Interviewer: What surface does the binder cover on this target, a snaclec 5-like protein from Siluroidei?

The target sequence: MNAVKDVLNGREEHFWIGLKQVNSTSSTGNDKRSWVWSDNTQFSYEYWNDNEPNNNGTENCVEILKASEKNKWNDAECHYKIRSVCYKKRTPLIVIAEKKTWKEALKFCRQNHVDLVSVYSQEMQDWVEVVTKNASTNMWIGLRHTCALGFWYWVRGEMICYQNWAPGNGTVEDCGDVERTGAVLSESKKWVSLPQTDELSFICITF

The starting nanobody: DVQLVESGGGLVQPGGSLRLSCAASESSYRPFMRAWYRQGPGEQRELVAVIDKGGKTYYADSVKGRFTISRDNAKNMVYLLMSNLRPEDTAVYYCNRIDGEPWGQGTQVTVSS

Predicted complex (target, then binder):
Amino acid sequence: MNAVKDVLNGREEHFWIGLKQVNSTSSTGNDKRSWVWSDNTQFSYEYWNDNEPNNNGTENCVEILKASEKNKWNDAECHYKIRSVCYKKRTPLIVIAEKKTWKEALKFCRQNHVDLVSVYSQEMQDWVEVVTKNASTNMWIGLRHTCALGFWYWVRGEMICYQNWAPGNGTVEDCGDVERTGAVLSESKKWVSLPQTDELSFICITF
Amino acid sequence: DVQLVESGGGLVQPGGSLRLSCAASESSYRPFMRAWYRQGPGEQRELVAVIDKGGKTYYADSVKGRFTISRDNAKNMVYLLMSNLRPEDTAVYYCNRIDGEPWGQGTQVTVSS
């Protein structure tokens, strides 16, 4: 809220924010509604004005009230024409163009940022595709196969539920040679298994 | 900044048991995947056991059925229960996040008659 209040700078007008209702199932007329941010972030912070939200099923949009009302939230009918407050999503990823082995890339990301990227969801894959839009080379990500235990894992520790392996990749690896690690293909953006000793550009997660 | 402290090692006869413990200096140190590694004399450090955030466990073939990794999230502790110990289990044992740095001092396990 404080960053939004700074942008609004004491203005005496109302603004739309990106909060919308998804389930309006109240049978009592005083129940809390289900709300979700338009960017699909978790709804956890609330700054409702007194007695808000107060409408049942007819006001599915949310406005920030004027500064004399302390910029508190109110549910309102979406057809009202008021100004909007927009924000720019901060990309969680940085591409490092310098080519390194997978282990060197891991060390670089852990020393200078957070880690090699874990692509644990479609949202993260979308960010990878955004930051690699103009890439001409394959890039390391935080996937490693350990021959000691025989499985692939994200080095940051997220579970592998979401998958985007290119055909023929991401299964049992031949452990007769160098251990293998995961990279994103420059064109298809799918994941491939490559020898960890190859030198590639790479993607760090920053938060 | 985080210091990892391994304990519970010692000298034990073949067939014996030990329980190793791992403490972290920071209560906020809570990695998703926690692991035990070991390094025998003149050998490379090797991954022995992993436990993920959900409690699923993974083991090297050489220790399956004999070692059990567990975690106590309330105490921020990771354990390795080693049973039916063999001379080849002699090593310094380390805990860490998977592929993590830095390393603690480890705890020596010696299996000898």

Designer: A hydrophobic patch of strands and loops, including L149, F151, Y153 and V155, alongside the positively charged R144 and, on a helix, R110. Numbering is sequential along each chain, not an antibody scheme. Every structure and binding effect here is computed rather than measured.

Interviewer: Is predicted binding weaker or stronger with D52N and Y58K in CDR2? D52 grazes target M159, and Y58 rests on target F151.

Designer: Stronger, so this candidate becomes the incumbent, the design that further mutations build on. K58 keeps F151 and reaches M159, as does binder K56. Lysine's flexible chain may suit this surface, but either mutation could be responsible.

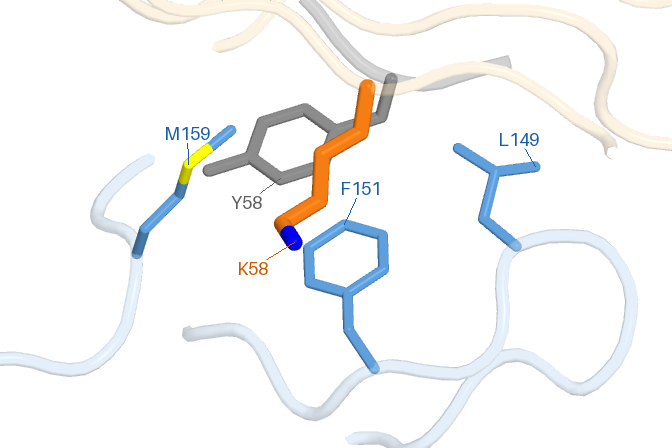
Y58K near target F151 and M159, with the old side chain gray, the new one orange and target residues blue. Here and below, any dashes link polar atoms that lie close in one sampled model; the text goes by what most predictions agree on, which may be fewer bonds.

Interviewer: Are V50T and D99L likely to make it stickier? V50 in CDR2 contacts target L149 and F151. D99 in CDR3 forms a salt bridge with target R144 and hydrogen bonds with Y153 and, through backbone, R110.

Designer: No, likely far less sticky. No reliable binding arrangement emerges. Leucine cannot pair with arginine, and threonine brings a hydroxyl to a greasy spot, so both may hurt.

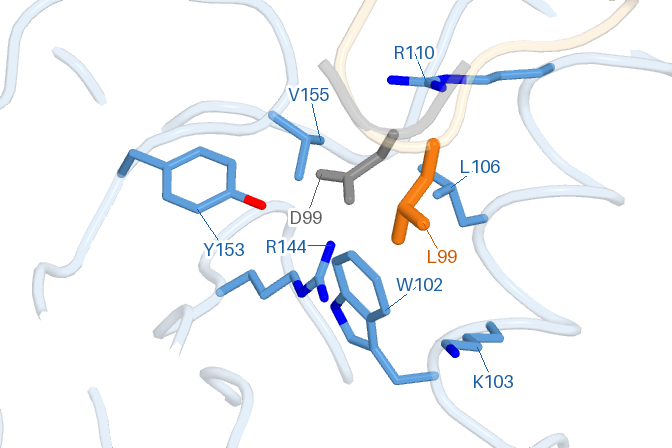
D99L near target R110, R144 and Y153.

Interviewer: K58 touches target F151 and M159. Is binding better after K58S, or not?

Designer: It's predicted to be worse. Serine keeps F151, but neither it nor binder K56 holds M159, suggesting that reach matters here.

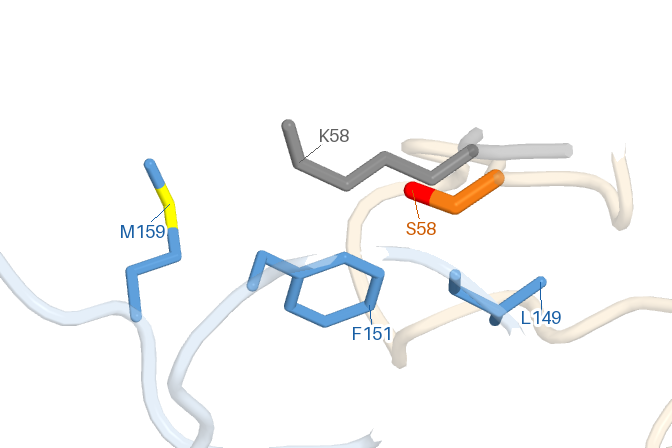
K58S near target L149, F151 and M159.

Interviewer: How does N52V with D99V compare with the incumbent? N52 brushes target G157 and M159, while D99 pairs with target R144.

Designer: It probably underperforms badly, and its placement is uncertain. I suspect the lost salt bridge, though this pair cannot separate the two valines' effects.

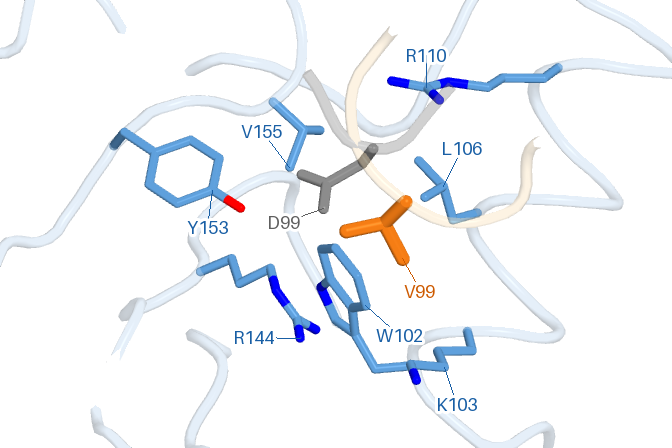
D99V near target R110, R144 and Y153.

Interviewer: Which way does binding move with Y59V and R97K? Y59 in CDR2 skims target L149. R97 in CDR3 lies against target R110 despite their like charges.

Designer: Downward, in the prediction. V59 still skims L149, while K97 stays near R110 without packing against it, and binder K56 loses target M159. Lysine may keep the repulsion without arginine's compensating contact.

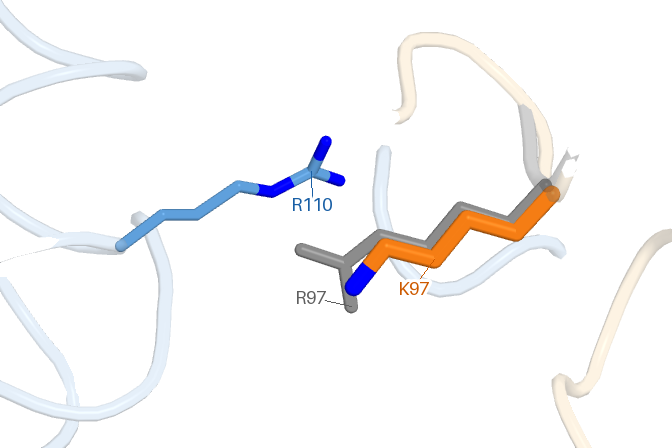
R97K near target R110.

Interviewer: Imagine the incumbent with only I98Y and G100W, in CDR3. I98 sits on target Y153 and V155, and G100 just reaches target R110. How would affinity compare?

Designer: Expected affinity is much lower, with no convincing fit. Two large rings flanking D99 may crowd the loop.

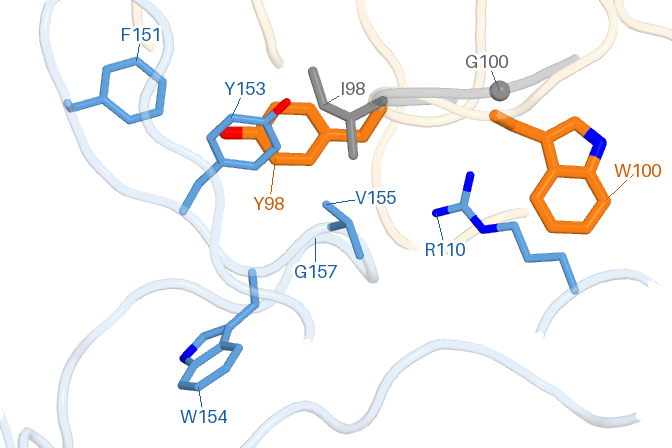
I98Y and G100W near target R110, Y153 and V155.

Interviewer: Weaker or stronger with F32H and G100S? F32 in CDR1 leans on target R156, and G100 grazes target R110.

Designer: Far weaker, as modelled. H32 contacts target G157 instead, and S100 still grazes R110. Those small shifts don't explain such a drop.

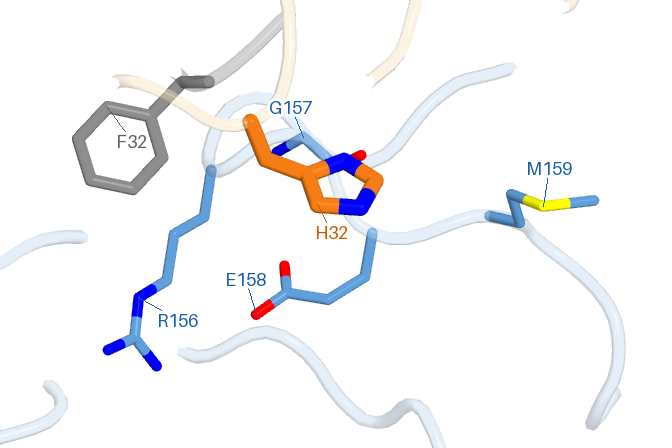
F32H near target R156 and G157.

Interviewer: Would F32L and G54E make it stickier? F32 contacts target R156, while G54 in CDR2 has no consistent partner.

Designer: Yes, it's predicted to be stickier, and both carry forward. L32 settles against target G157 and E158, and E54 brushes M159. Leucine may fit that loop better, but neither mutation is tested alone.

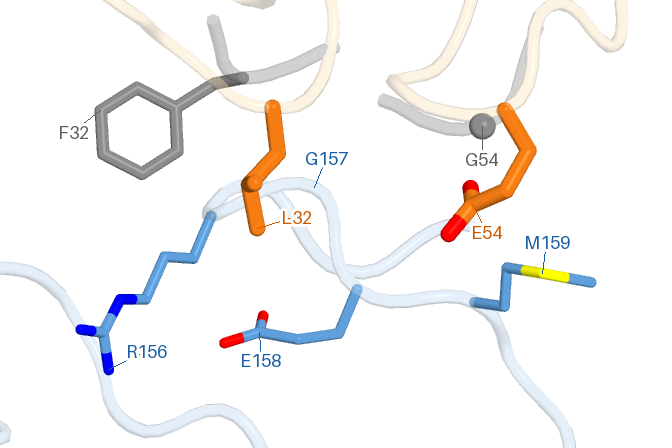
F32L and G54E near target R156, G157, E158 and M159.

Interviewer: Is binding better after K58Y and D99W? K58 now rests on target F151, and D99 bonds with target R110, R144 and Y153.

Designer: No, the prediction is far worse, with no dependable complex. Tyrosine was accommodated at 58 in the starting design, so the bulky, uncharged tryptophan is the likelier cause.

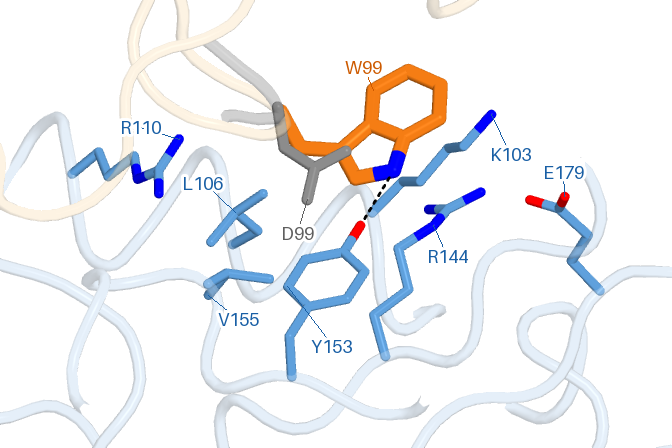
D99W near target R110, R144 and Y153.

Interviewer: Evaluate Y59L with D99N against the incumbent. Y59 lightly touches target L149, and D99 has its salt bridge to target R144.

Designer: It probably falls far short. L59 still skims L149. N99 hydrogen bonds with target R110, R144 and Y153, but the salt bridge goes. Binder R97 also loses a salt bridge to target D115, and I98 a backbone hydrogen bond to R110. Asparagine nearly matches aspartate's shape, which points to charge, although Y59L may contribute.

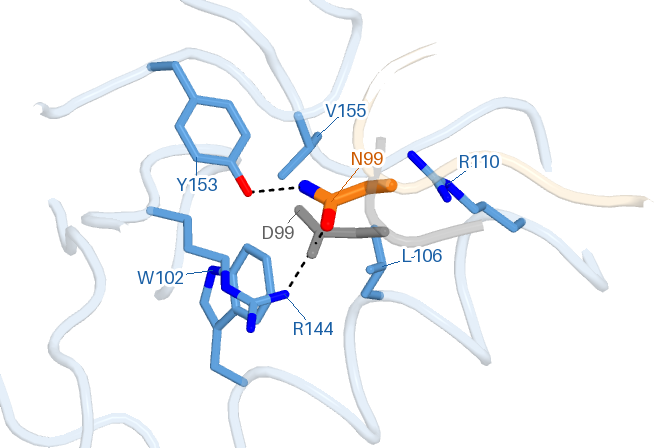
D99N near target R110, R144 and Y153.

Interviewer: N52 only grazes target M159. In which direction does N52V alone move binding?

Designer: Upward: predicted binding improves, making this the incumbent. V52 packs against M159, plausibly because a nonpolar side chain suits methionine. Binder E54 also settles on M159, M33 on target Y153, and K58 on target L149. This suggests D99V drove the earlier loss when paired with N52V.

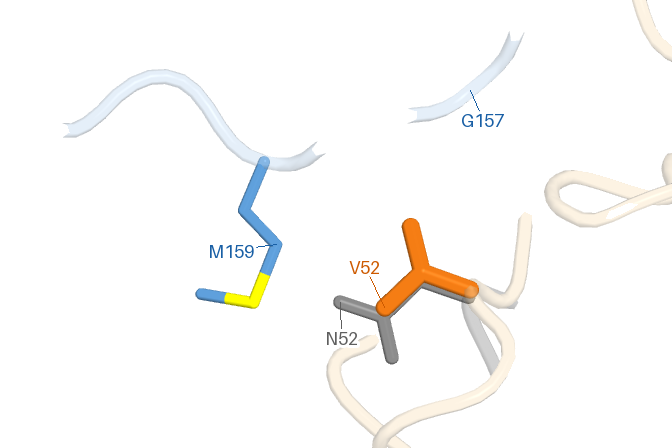
N52V near target G157 and M159.

Interviewer: Suppose only K58W and D99G are added. K58 spans target L149 and F151, and D99 engages target R110, R144 and Y153. How would affinity compare?

Designer: Computed affinity is far lower, and the binder finds no clear position. Glycine removes the carboxylate, and tryptophan may be too bulky.

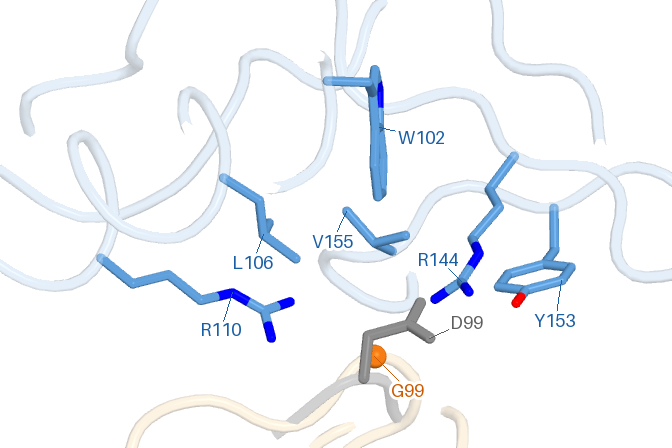
D99G near target R110, R144 and Y153.

Interviewer: Weaker or stronger with D99G alone, from those same contacts?

Designer: Much weaker, by prediction. G99 merely brushes target L106 and R110. Binder G100 gains a backbone hydrogen bond to R110 and E101 meets target K107, but L32, V50 and E54 lose target E158, F151 and M159, respectively. The aspartate appears to anchor the wider interface.

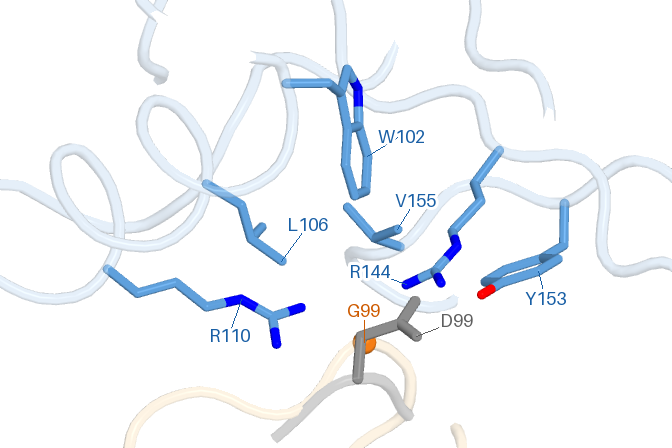
D99G near target L106, R110, R144 and Y153.

Interviewer: Are Y59F and R97F likely to make it stickier? Y59 skims target L149, and R97 lies against target R110.

Designer: No, likely much less sticky. F59 still skims L149, but F97 has no lasting contact. CDR1 shifts: Y29 meets target V114, P31 meets target R156, and L32 bonds with R156 backbone to backbone. L32 loses target E158, and E54 loses target M159. Losing the arginine's contact may let the binder slip.

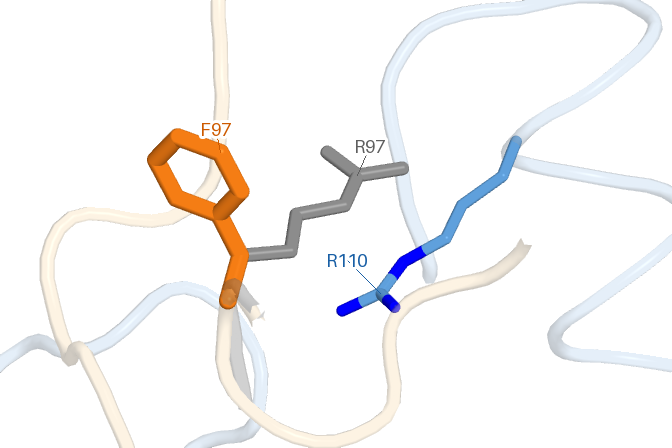
R97F near target R110.

Interviewer: M33 in CDR1 sits against target Y153 and G157. Is binding better after M33L, or not?

Designer: It's predicted to be far worse. L33 keeps G157 but loses Y153. Branched leucine probably cannot reach the ring as the longer, flexible methionine does.

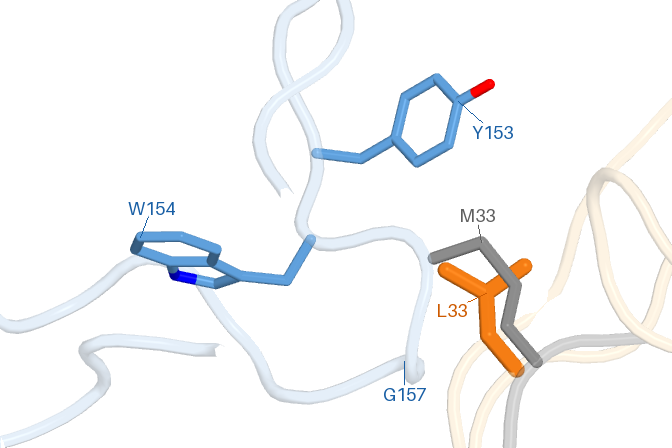
M33L near target Y153 and G157.

Interviewer: How does K58R with D99P compare with the incumbent? K58 contacts target L149 and F151, and D99 bonds with target R110, R144 and Y153.

Designer: It probably underperforms by a wide margin, with no trustworthy arrangement. Arginine preserves the charge at 58, so I suspect proline, which removes the acid and constrains the backbone.

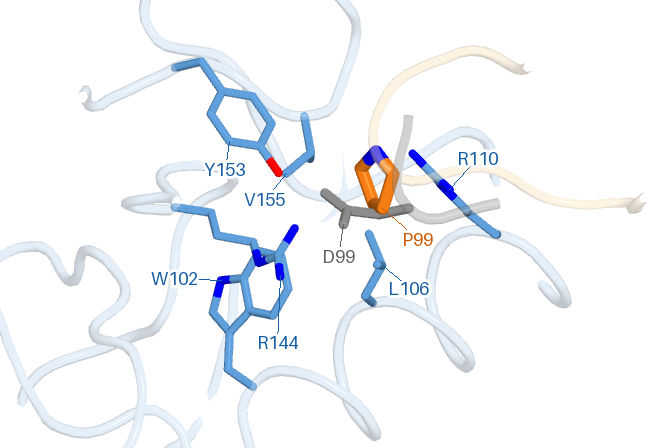
D99P near target R110, R144 and Y153.

Interviewer: R97 presses against target R110, positive beside positive. Which way does R97D move binding?

Designer: Sharply downward in the prediction, leaving no well-defined complex. An opposite charge looks attractive, but lysine and phenylalanine here also appear in losing candidates. Arginine's length and flat tip may matter more than the repulsion.

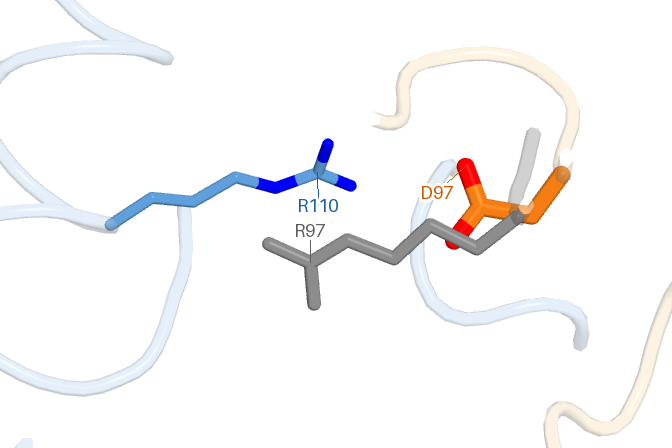
R97D near target R110.

Interviewer: Imagine M33L and D99G together, where both original residues touch target Y153 and D99 also holds R144. How would affinity compare?

Designer: Expected affinity is far lower, with no settled placement. Each mutation is damaging alone, and together they probably strip away much of the contact with Y153.

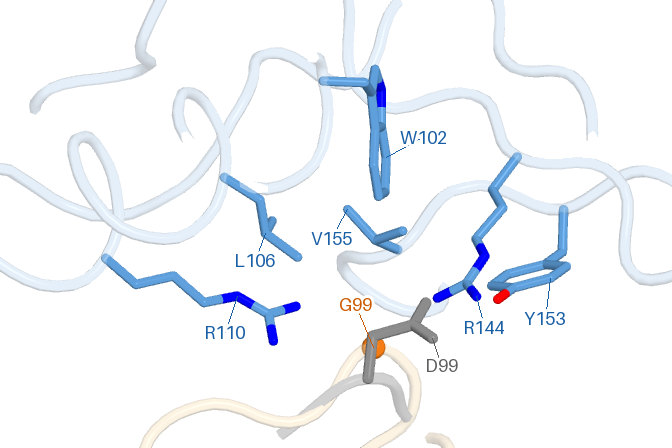
D99G near target R110, R144 and Y153.

Interviewer: Which design is best overall?

Designer: The one carrying F32L, D52V (by way of asparagine), G54E and Y58K. It is predicted to bind far better than the start, with a confidently modelled interface.

Its sequence: DVQLVESGGGLVQPGGSLRLSCAASESSYRPLMRAWYRQGPGEQRELVAVIVKEGKTKYADSVKGRFTISRDNAKNMVYLLMSNLRPEDTAVYYCNRIDGEPWGQGTQVTVSS

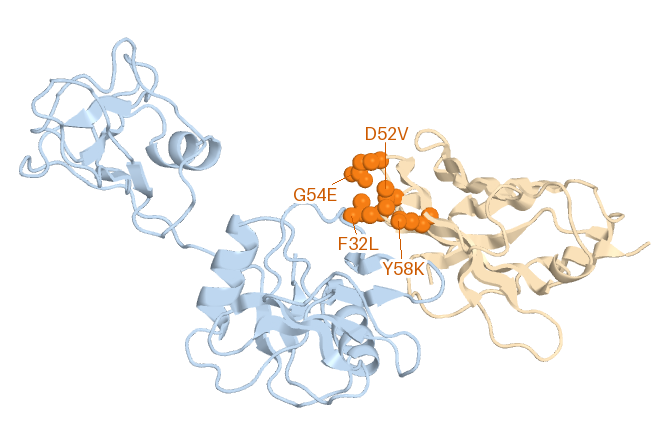
The whole final complex, with the target pale blue, the binder pale orange and side chains that differ from the start as orange spheres.

Interviewer: What does this target want from a binder?

Designer: The predictions favor aspartate at binder position 99, pairing with target R144 and hydrogen bonding to Y153. Every candidate that replaces it fares far worse. They also favor methionine at 33 to reach Y153 and arginine at 97 against target R110, with I98 retained over target Y153 and V155.

Around that core, they favor nonpolar contact: binder L47, V50 and the long chain of K58 across target L149 and F151, and valine at 52 against target M159, where E54 and K56 also rest. L32 lies on target G157 and E158, though its benefit is seen only together with E54.

They argue against removing the charge at 99, shortening the side chains at 33, 58 or 97, and, less certainly, putting large rings at 98 and 100.